Researcher: The target is a bacterial isochorismatase-like domain-containing protein: MKEILMVIDMENDFLRKGGALYSGDKARQIIPFIKKKIDAQLKKKQPIIFTRDYHNENDKEFQIFPSHCIKETEGSRIIKELTYALQKPNVYLIEKTRFSAFHNTELENLLQSIAKGQDLKFTVLGVCTNICVYFTAEELRNRDYEVTVYENGVASFDEYAHHHVLEQMASVLGIKVIPYE

The starting design is a 93-residue minibinder: SMTLKEKIKRLKDNYDELISIIEKLAKEYEDEEVQLQLDKIKYYLEMFNLADKKGKTDDELEYFVETYFQAVDYLVDYAEENFGSAKAFEPLR

Here is the predicted structure of the unmutated complex.
């Protein structure tokens, strides 16, 4: 059984003050916990998959969301607190243009390459709880993977949606949601 | 050092040889860090090859190509530090 840590969209536009879709100062509080999980994963030499939104300026998504995480801009960079991990062995990055990390990406191929016939289970961290985290976690559950989410490892600009979606993850998707402790 | 076009040509012209070298090194080195980095190098080389065969542009290939070389550089540095020589891994550059 390989344990994969997924770190969703920890980008400057979501987490740096002044970012195009800044999720608020409270959302930044997940960063130390995520760093702790990354460090533990690196020590165990288990896989880490980062994702990032990575859009062209004319992406049709911007008809319903403000422009954000545009290719080759500061907004689409992983936050500086986490960049140390990207070059490490067994650490991968998936670039995406939609909410789910599976949609039109190489994620399926990467999972097959990592698994080498072994079963996989996932811990999913990052932003936003009710959007990219939720839609990626749903697709993991559609594939019958065991999924764990930590309440203090995910965040959203929308506190109501954050708590509601954590309940949906547990009650509807069968995700193991670990409360903040 | 190499331009993006030179890197693409390097990987395209030598794909089979590079895969063979990776597989040989994976059999010769039991070090877990080496194994994990060779897996990463092989993955991005294979993704480059698939994308190239689909007719992707240089800009679309850039991420796979640059990540391949960054992963090789990491492995070379690791080998210098931990084995005292990176000579066995230099052919991957």
């Amino acid at each position: 059984m390989k344990e994969i840590l997924m770190v969703i969209d920890m980008e400057n536009d979501f987490l740096r003050k002044g970012g195009a879709l800044y999720s608020g100062d409270k959302a930044r509080q997940i960063i130390p916990f995520i760093k702790k999980k990354i460090d533990a994963q690196l020590k165990k030499k288990q896989p880490i998959i980062f994702t990032r939104d990575y859009h062209n300026e004319n992406d049709k998504e911007f008809q319903i969301f403000p422009s954000h995480c545009i290719k080759e801009t500061e907004g689409s960079r992983i936050i500086k607190e986490l960049t140390y991990a990207l070059q490490k062995p067994n650490v991968y990055l998936i670039e995406k243009t939609r909410f789910s990390a599976f949609h039109n990406t190489e994620l399926e191929n990467l999972l097959q390459s990592i698994a080498k016939g072994q079963d996989l289970k996932f811990t999913v961290l990052g932003v936003c709880t009710n959007i990219c985290v939720y839609f990626t976690a749903e697709e993991l559950r559609n594939r019958d993977y065991e999924v764990t989410v930590y309440e203090n490892g995910v965040a959203s600009f929308d506190e109501y949606a954050h708590h509601h979606v954590l309940e949906q993850m547990a009650s509807v998707l069968g995700i193991k949601v670990i409360p903040y402790e | 050092s190499m331009t993006l076009k030179e890197k693409i040509k390097r990987l395209k012209d030598n794909y089979d040889e590079l895969i063979s070298i990776i597989e040989k090194l994976a059999k010769e080195y039991e070090d877990e860090e080496v194994q994990l980095q060779l897996d990463k190098i092989k993955y991005y080389l294979e993704m480059f090859n698939l994308a190239d065969k689909k007719g992707k542009t240089d800009d679309e290939l850039e991420y796979f190509v640059e990540t391949y070389f960054q992963a090789v550089d990491y492995l070379v540095d690791y080998a210098e530090e931990n084995f005292g020589s990176a000579k066995a891994f230099e052919p991957l550059r």

Where do they meet?

Modeller: The binder's second and third helices lie across the target's Gln87–Asn90 loop, the strand carrying Tyr92 and the helix running through Glu106 and Ser113. Target Lys45, Glu72 and Lys116 add charges to the site. All structures and outcomes here are computed predictions, not measurements.

Researcher: Could D39L give the binder a tighter hold on the target?

Modeller: No, a far looser hold is predicted. Binder Asp39, on helix 2, forms a salt bridge with target Lys116. Leucine has no charge to offer that lysine, and no reliable bound structure emerges.

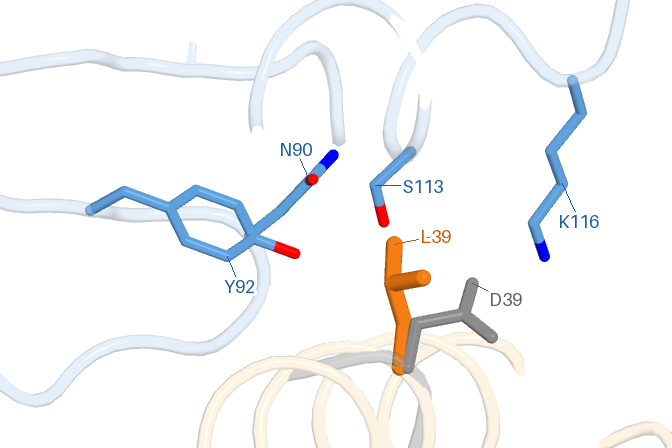
D39L laid onto the earlier design's pose, with the old side chain gray, the new one orange, and target Asn90, Tyr92, Ser113 and Lys116 blue. Throughout, dashed lines are the polar contacts of just the one model drawn; a bond that most other predictions lack is treated as absent in the text.

Researcher: Suppose Y44I were introduced. What would happen to binding?

Modeller: It would probably weaken. Binder Tyr44, on helix 2, rests against target Tyr92. Branched isoleucine may be a poor replacement for a flat ring, though the variant's placement is uncertain.

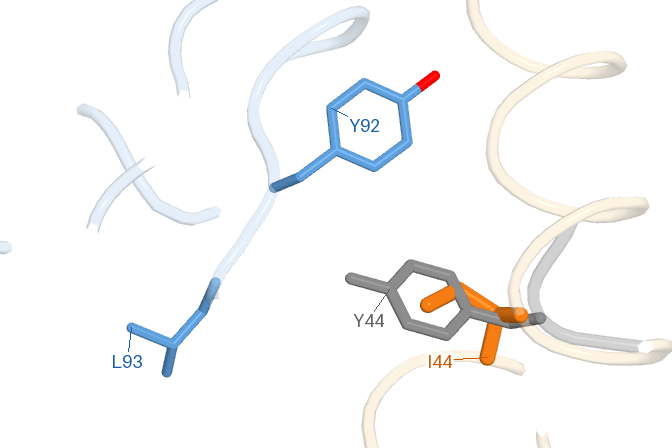
Y44I beside target Tyr92 and Leu93.

Researcher: What is the expected outcome of K40F?

Modeller: Likely much impaired relative to the start. Binder Lys40, on helix 2, hydrogen-bonds to the target backbone at Leu86, Lys88 and Val91 and lies against Tyr92. Phenylalanine cannot donate those bonds, which may be why no convincing complex appears.

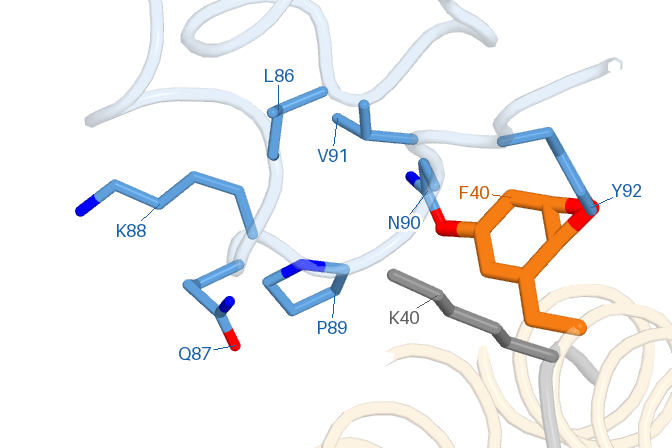
K40F with target residues Leu86 through Tyr92.

Researcher: Which direction does binding move with K40W?

Modeller: Steeply downward in the prediction, with no dependable pose. Tryptophan has a ring NH, but that rigid donor is unlikely to replace lysine's flexible reach among the target's backbone carbonyls.

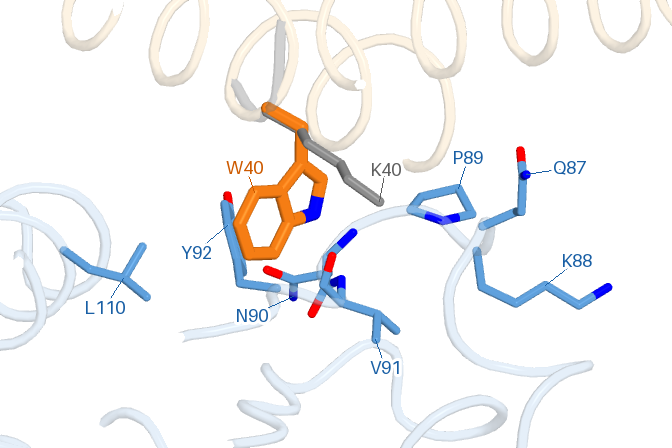
K40W laid onto the earlier pose, with target Gln87 through Tyr92 and Leu110.

Researcher: Could L36Q tighten the hold?

Modeller: No, the modelled hold is much looser. Binder Leu36, on helix 2, nestles against target Lys45 and Asn90. A polar amide may be costlier to shield from water there, but the variant cannot be placed with confidence.

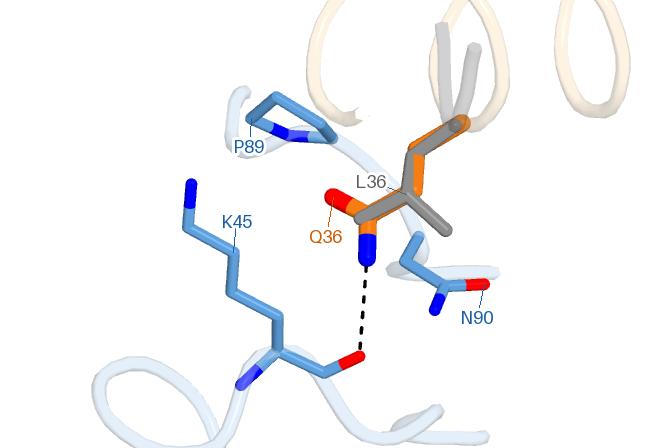
L36Q near target Lys45, Pro89 and Asn90.

Researcher: Suppose the binder carried D39R. What would happen?

Modeller: Binding would probably weaken greatly. Arginine puts a positive charge where aspartate pairs with target Lys116, and no clear pose results. Since neutral leucine also fares badly, losing the salt bridge may be enough, even without repulsion.

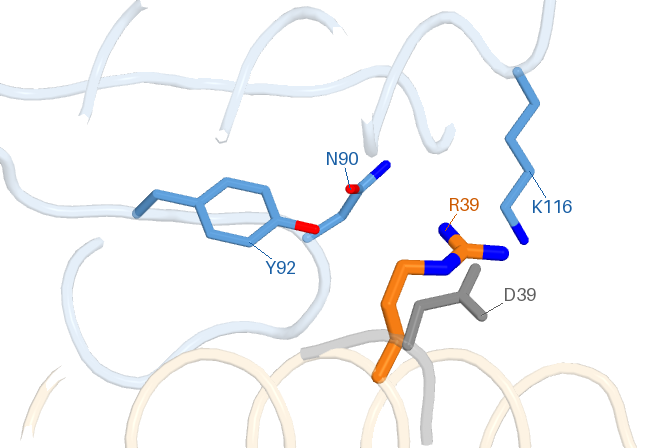
D39R near target Asn90, Tyr92 and Lys116.

Researcher: How is Y44F expected to compare with the start?

Modeller: Likely severely impaired, with no trustworthy pose. Phenylalanine keeps the ring that meets target Tyr92 but, like isoleucine, lacks the hydroxyl, suggesting that this group matters. The contacts don't explain why it fares worse than isoleucine.

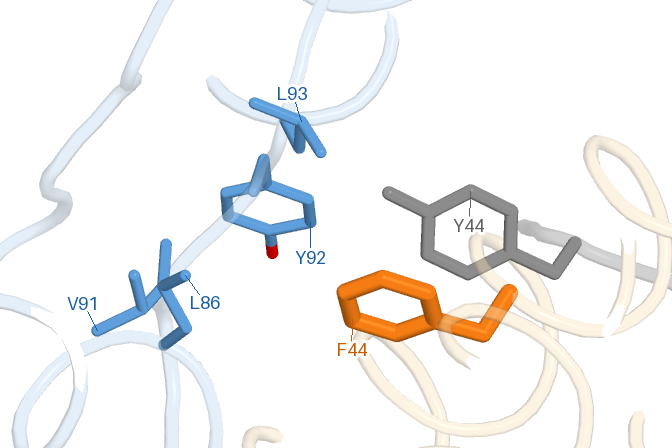
Y44F with target Leu86, Val91, Tyr92 and Leu93.

Researcher: Which way does binding move with E33Q?

Modeller: Sharply downward, as computed. Binder Glu33, on helix 2, makes a salt bridge with target Lys45 and touches Pro89. Glutamine has nearly the same shape yet leaves the docking unresolved, so the charge seems to be what counts.

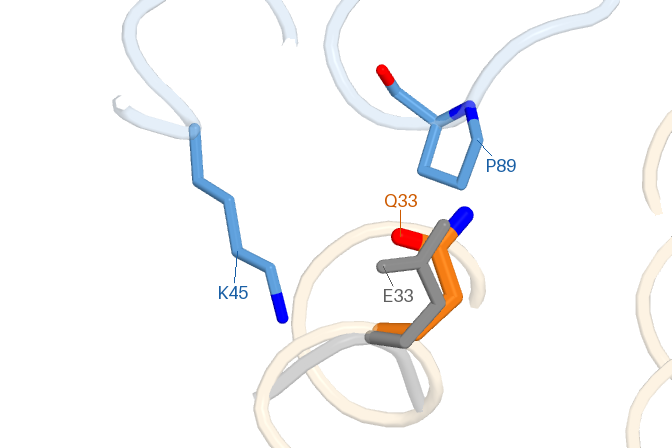
E33Q laid onto the earlier pose, beside target Lys45 and Pro89.

Researcher: Could Y43I+M47N give a tighter hold?

Modeller: No, a far looser one is expected. On helix 2, binder Tyr43 covers target Tyr92 and Leu110, while binder Met47 lies against target Glu106 and Asn109. Both substitutions reduce nonpolar surface, but they come together and give no reliable structure, so neither can be singled out.

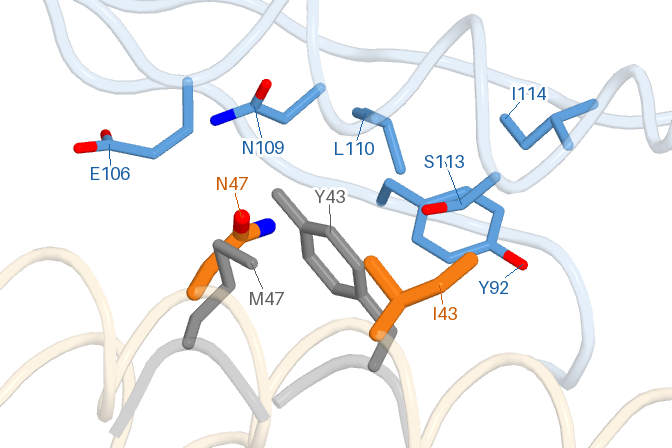
Y43I+M47N with target Tyr92, Glu106, Asn109, Leu110, Ser113 and Ile114.

Researcher: Suppose Y43F were introduced. What would binding do?

Modeller: It would likely improve. Binder Phe43 keeps the contacts with target Tyr92 and Leu110 and adds Asn109. This patch appears to suit an aromatic ring without a polar tip. Y43F is carried forward in the best design so far.

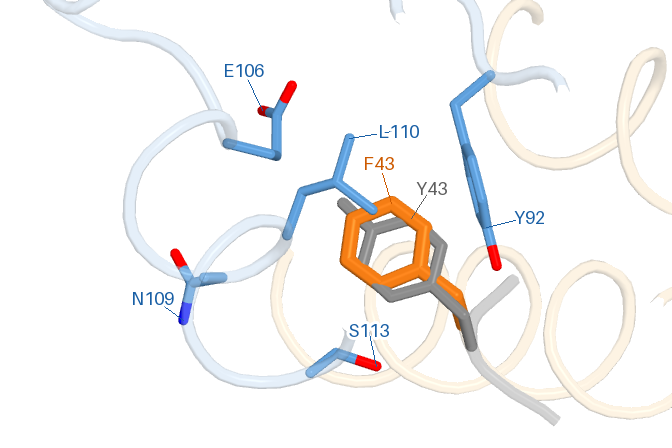
Y43F among target Tyr92, Glu106, Asn109, Leu110 and Ser113.

Researcher: What is expected of L36F+Y74M against that design?

Modeller: Binding is likely impaired. Binder Phe36 adds target Lys45 to leucine's contacts with Pro89 and Asn90. On helix 3, however, binder Tyr74 spans target Gln87, Lys88 and Pro89, whereas methionine reaches only Gln87. Binder Lys40 trades its backbone hydrogen bond at target Leu86 for one at Pro89, and binder Tyr44 loses one to the backbone of target Leu93. Either substitution could be responsible.

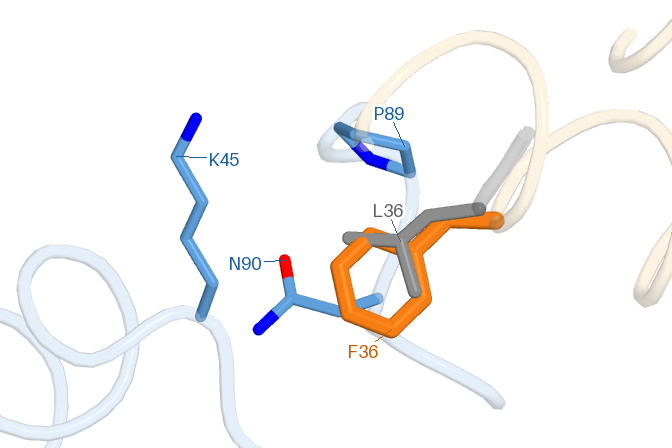
L36F beside target Lys45, Pro89 and Asn90.

Researcher: Which direction does binding take with D39P+E62K?

Modeller: Far downward in the prediction, with no credible pose. Binder Glu62, on helix 3, sits near target Glu72, so lysine should relieve a repulsion. Proline, though, removes the salt bridge to target Lys116 and can distort a helix. It is the likelier cause, although this step doesn't separate them.

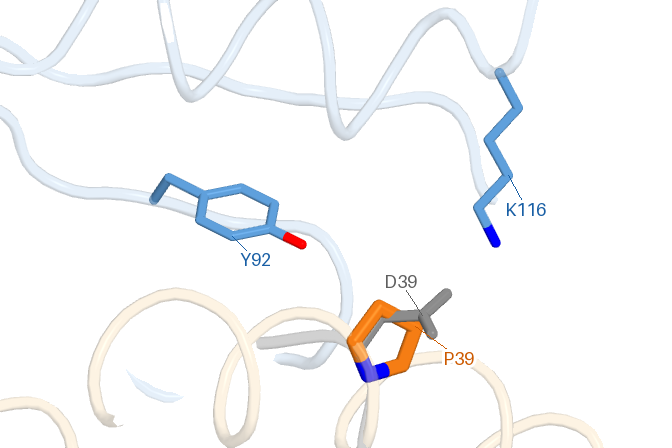
D39P laid onto the earlier pose, near target Tyr92 and Lys116.

Researcher: Could E32D strengthen the hold?

Modeller: No, the predicted hold is much looser. Binder Glu32, on helix 2, leans on target Lys45 and pairs with its charge. Aspartate is one carbon shorter and may not reach, though there is no dependable structure to confirm that.

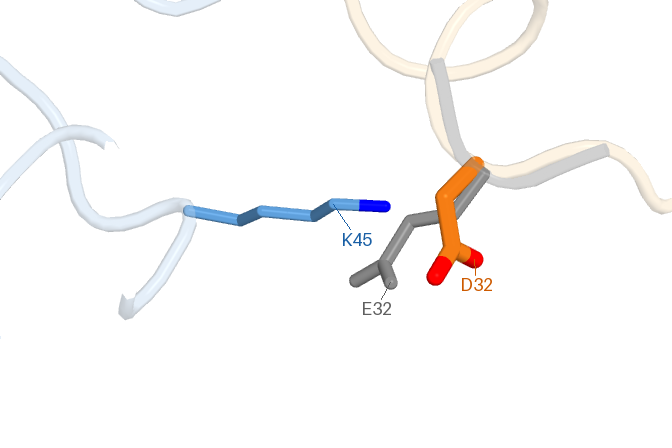
E32D beside target Lys45.

Researcher: Suppose Y63H were introduced. What would follow?

Modeller: Binding would likely improve greatly. Binder Tyr63, on helix 3, hydrogen-bonds to the backbone of target Leu93 and touches Glu95. Histidine keeps both contacts, packs against Leu93 and adds a hydrogen bond to Glu95, so its compact polar ring seems better matched to this strand. Meanwhile binder Phe43 reaches target Ser113, and binder Lys40 loses its bond to target Leu86. Y63H is kept alongside Y43F.

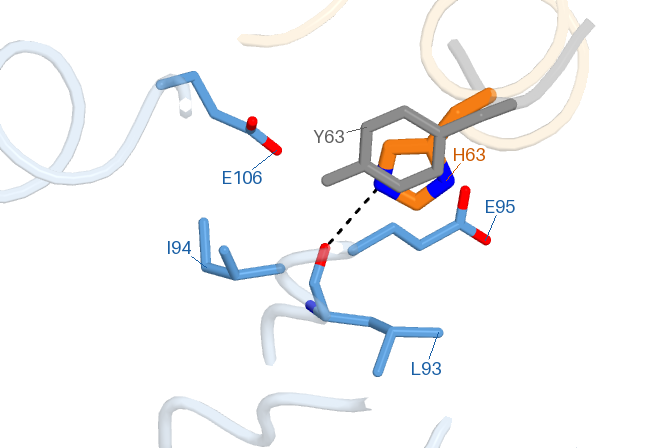
Y63H with target Leu93, Ile94, Glu95 and Glu106.

Researcher: How should K40L+Y74I compare with the best design so far?

Modeller: Likely heavily impaired, with the docking uncertain. Leucine cannot make binder Lys40's bonds to the target backbone at Lys88 and Val91, and isoleucine removes the ring that binder Tyr74 lays against target Gln87 and Pro89. Both changes face the same loop, and either may contribute.

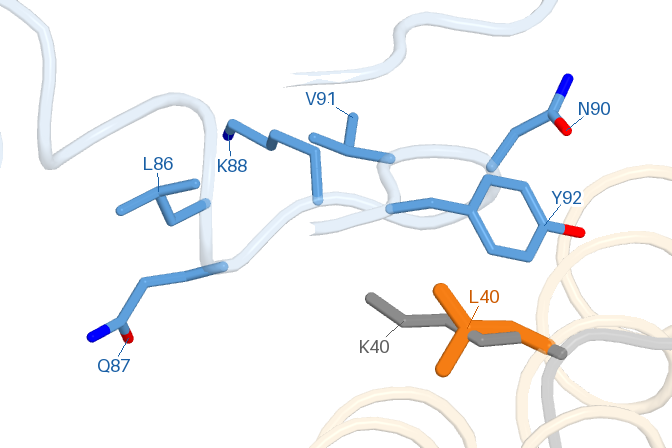
K40L with target Leu86, Gln87, Lys88, Asn90, Val91 and Tyr92.

Researcher: Which way does binding go with Q37A+E62K?

Modeller: Upward, as modelled. Binder Lys62 turns the repulsion with target Glu72 into a salt bridge. On helix 2, binder Ala37 only grazes target Pro89, where glutamine rests against it, and binder Lys40 now meets that proline. The charge reversal is a plausible reason, but neither substitution is tested alone. Both are carried forward.

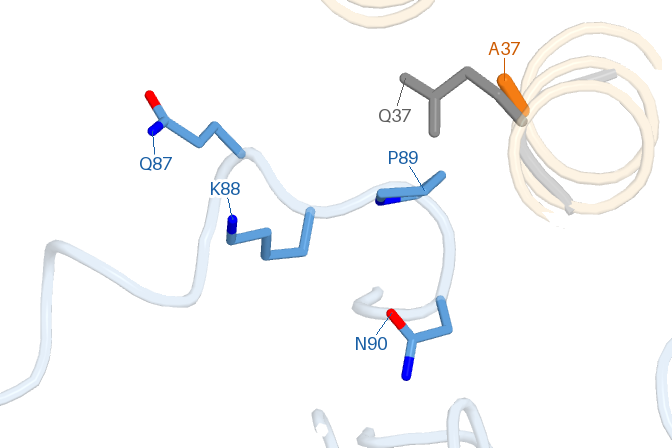
Q37A beside target Gln87, Lys88, Pro89 and Asn90.

Researcher: Could K40L alone give this design a tighter hold?

Modeller: No, a looser hold is predicted. Binder Leu40 still fits against target Pro89 and Tyr92, but the backbone hydrogen bonds to Lys88 and Val91 vanish. Together with the phenylalanine and tryptophan results, this suggests that packing cannot stand in for lysine's ammonium group.

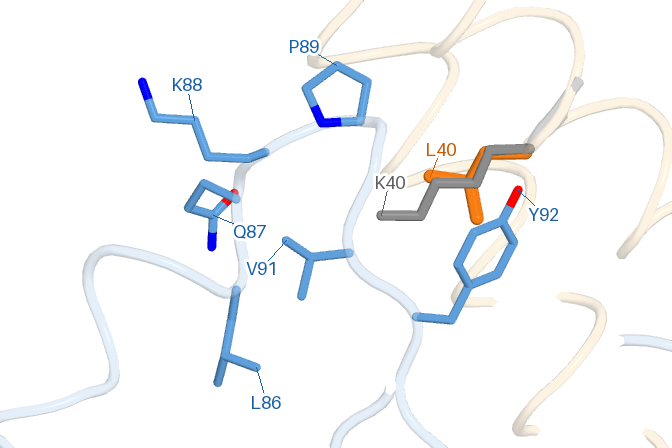
K40L with target Leu86 through Pro89, Val91 and Tyr92.

Researcher: Suppose L50V+F64Y were introduced. What would happen to binding?

Modeller: Probably little change at all. Binder Leu50, on helix 2, only brushes target Asn109, and valine makes no lasting contact. On helix 3, binder Tyr64 keeps phenylalanine's packing against target Glu106 and adds a hydrogen bond to it, while binder Lys40 regains its bond to target Leu86. New hydrogen bonds may merely replace those to water. Neither substitution is kept.

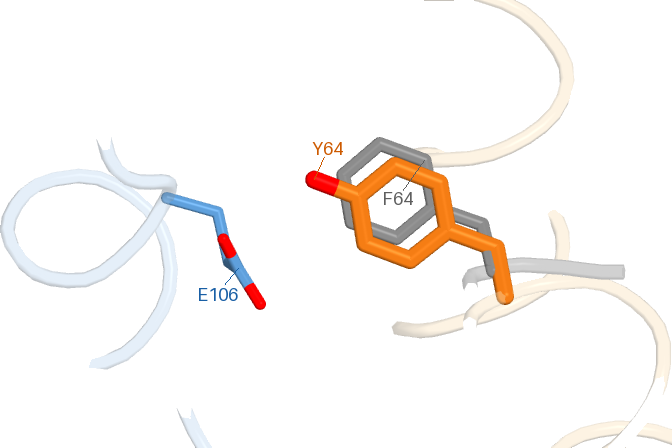
F64Y beside target Glu106.

Researcher: Which design is best overall?

Modeller: The one carrying Q37A+Y43F+E62K+Y63H, which has a confidently modelled interface and is predicted to bind far better than the start: SMTLKEKIKRLKDNYDELISIIEKLAKEYEDEEVQLALDKIKFYLEMFNLADKKGKTDDELKHFVETYFQAVDYLVDYAEENFGSAKAFEPLR

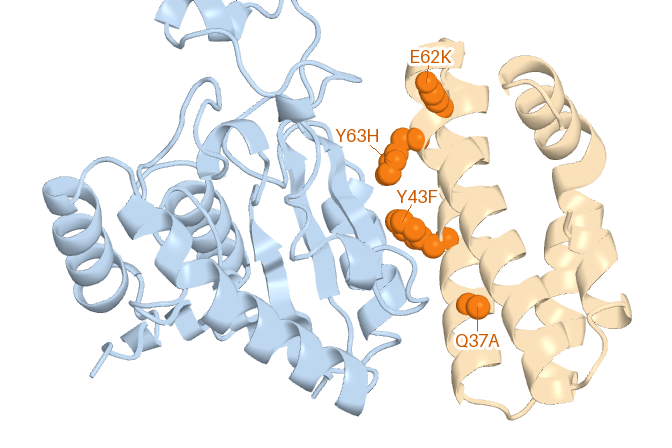
The final complex, with the target pale blue, the binder pale orange and the side chains that differ from the start as orange spheres.

Researcher: What does this target want from a binder?

Modeller: On binder helix 2, the predictions favor glutamates at 32 and 33 by target Lys45, aspartate at 39 facing target Lys116, and lysine at 40 to bond with the target backbone. For packing, they favor leucine at 36 against the loop, phenylalanine at 43 over target Tyr92 and Leu110, and tyrosine at 44, hydroxyl included.

On helix 3, they favor histidine at 63 for target Leu93 and Glu95. Binder Lys62, opposite target Glu72, is favored together with Ala37, while the case for keeping binder Met47 and Tyr74 also rests on paired substitutions. Positions 50 and 64 appear to tolerate conservative changes.

The predictions argue against removing the charges at 33 and 39, shortening Glu32, making Leu36 polar or exchanging Lys40 for a hydrophobic side chain.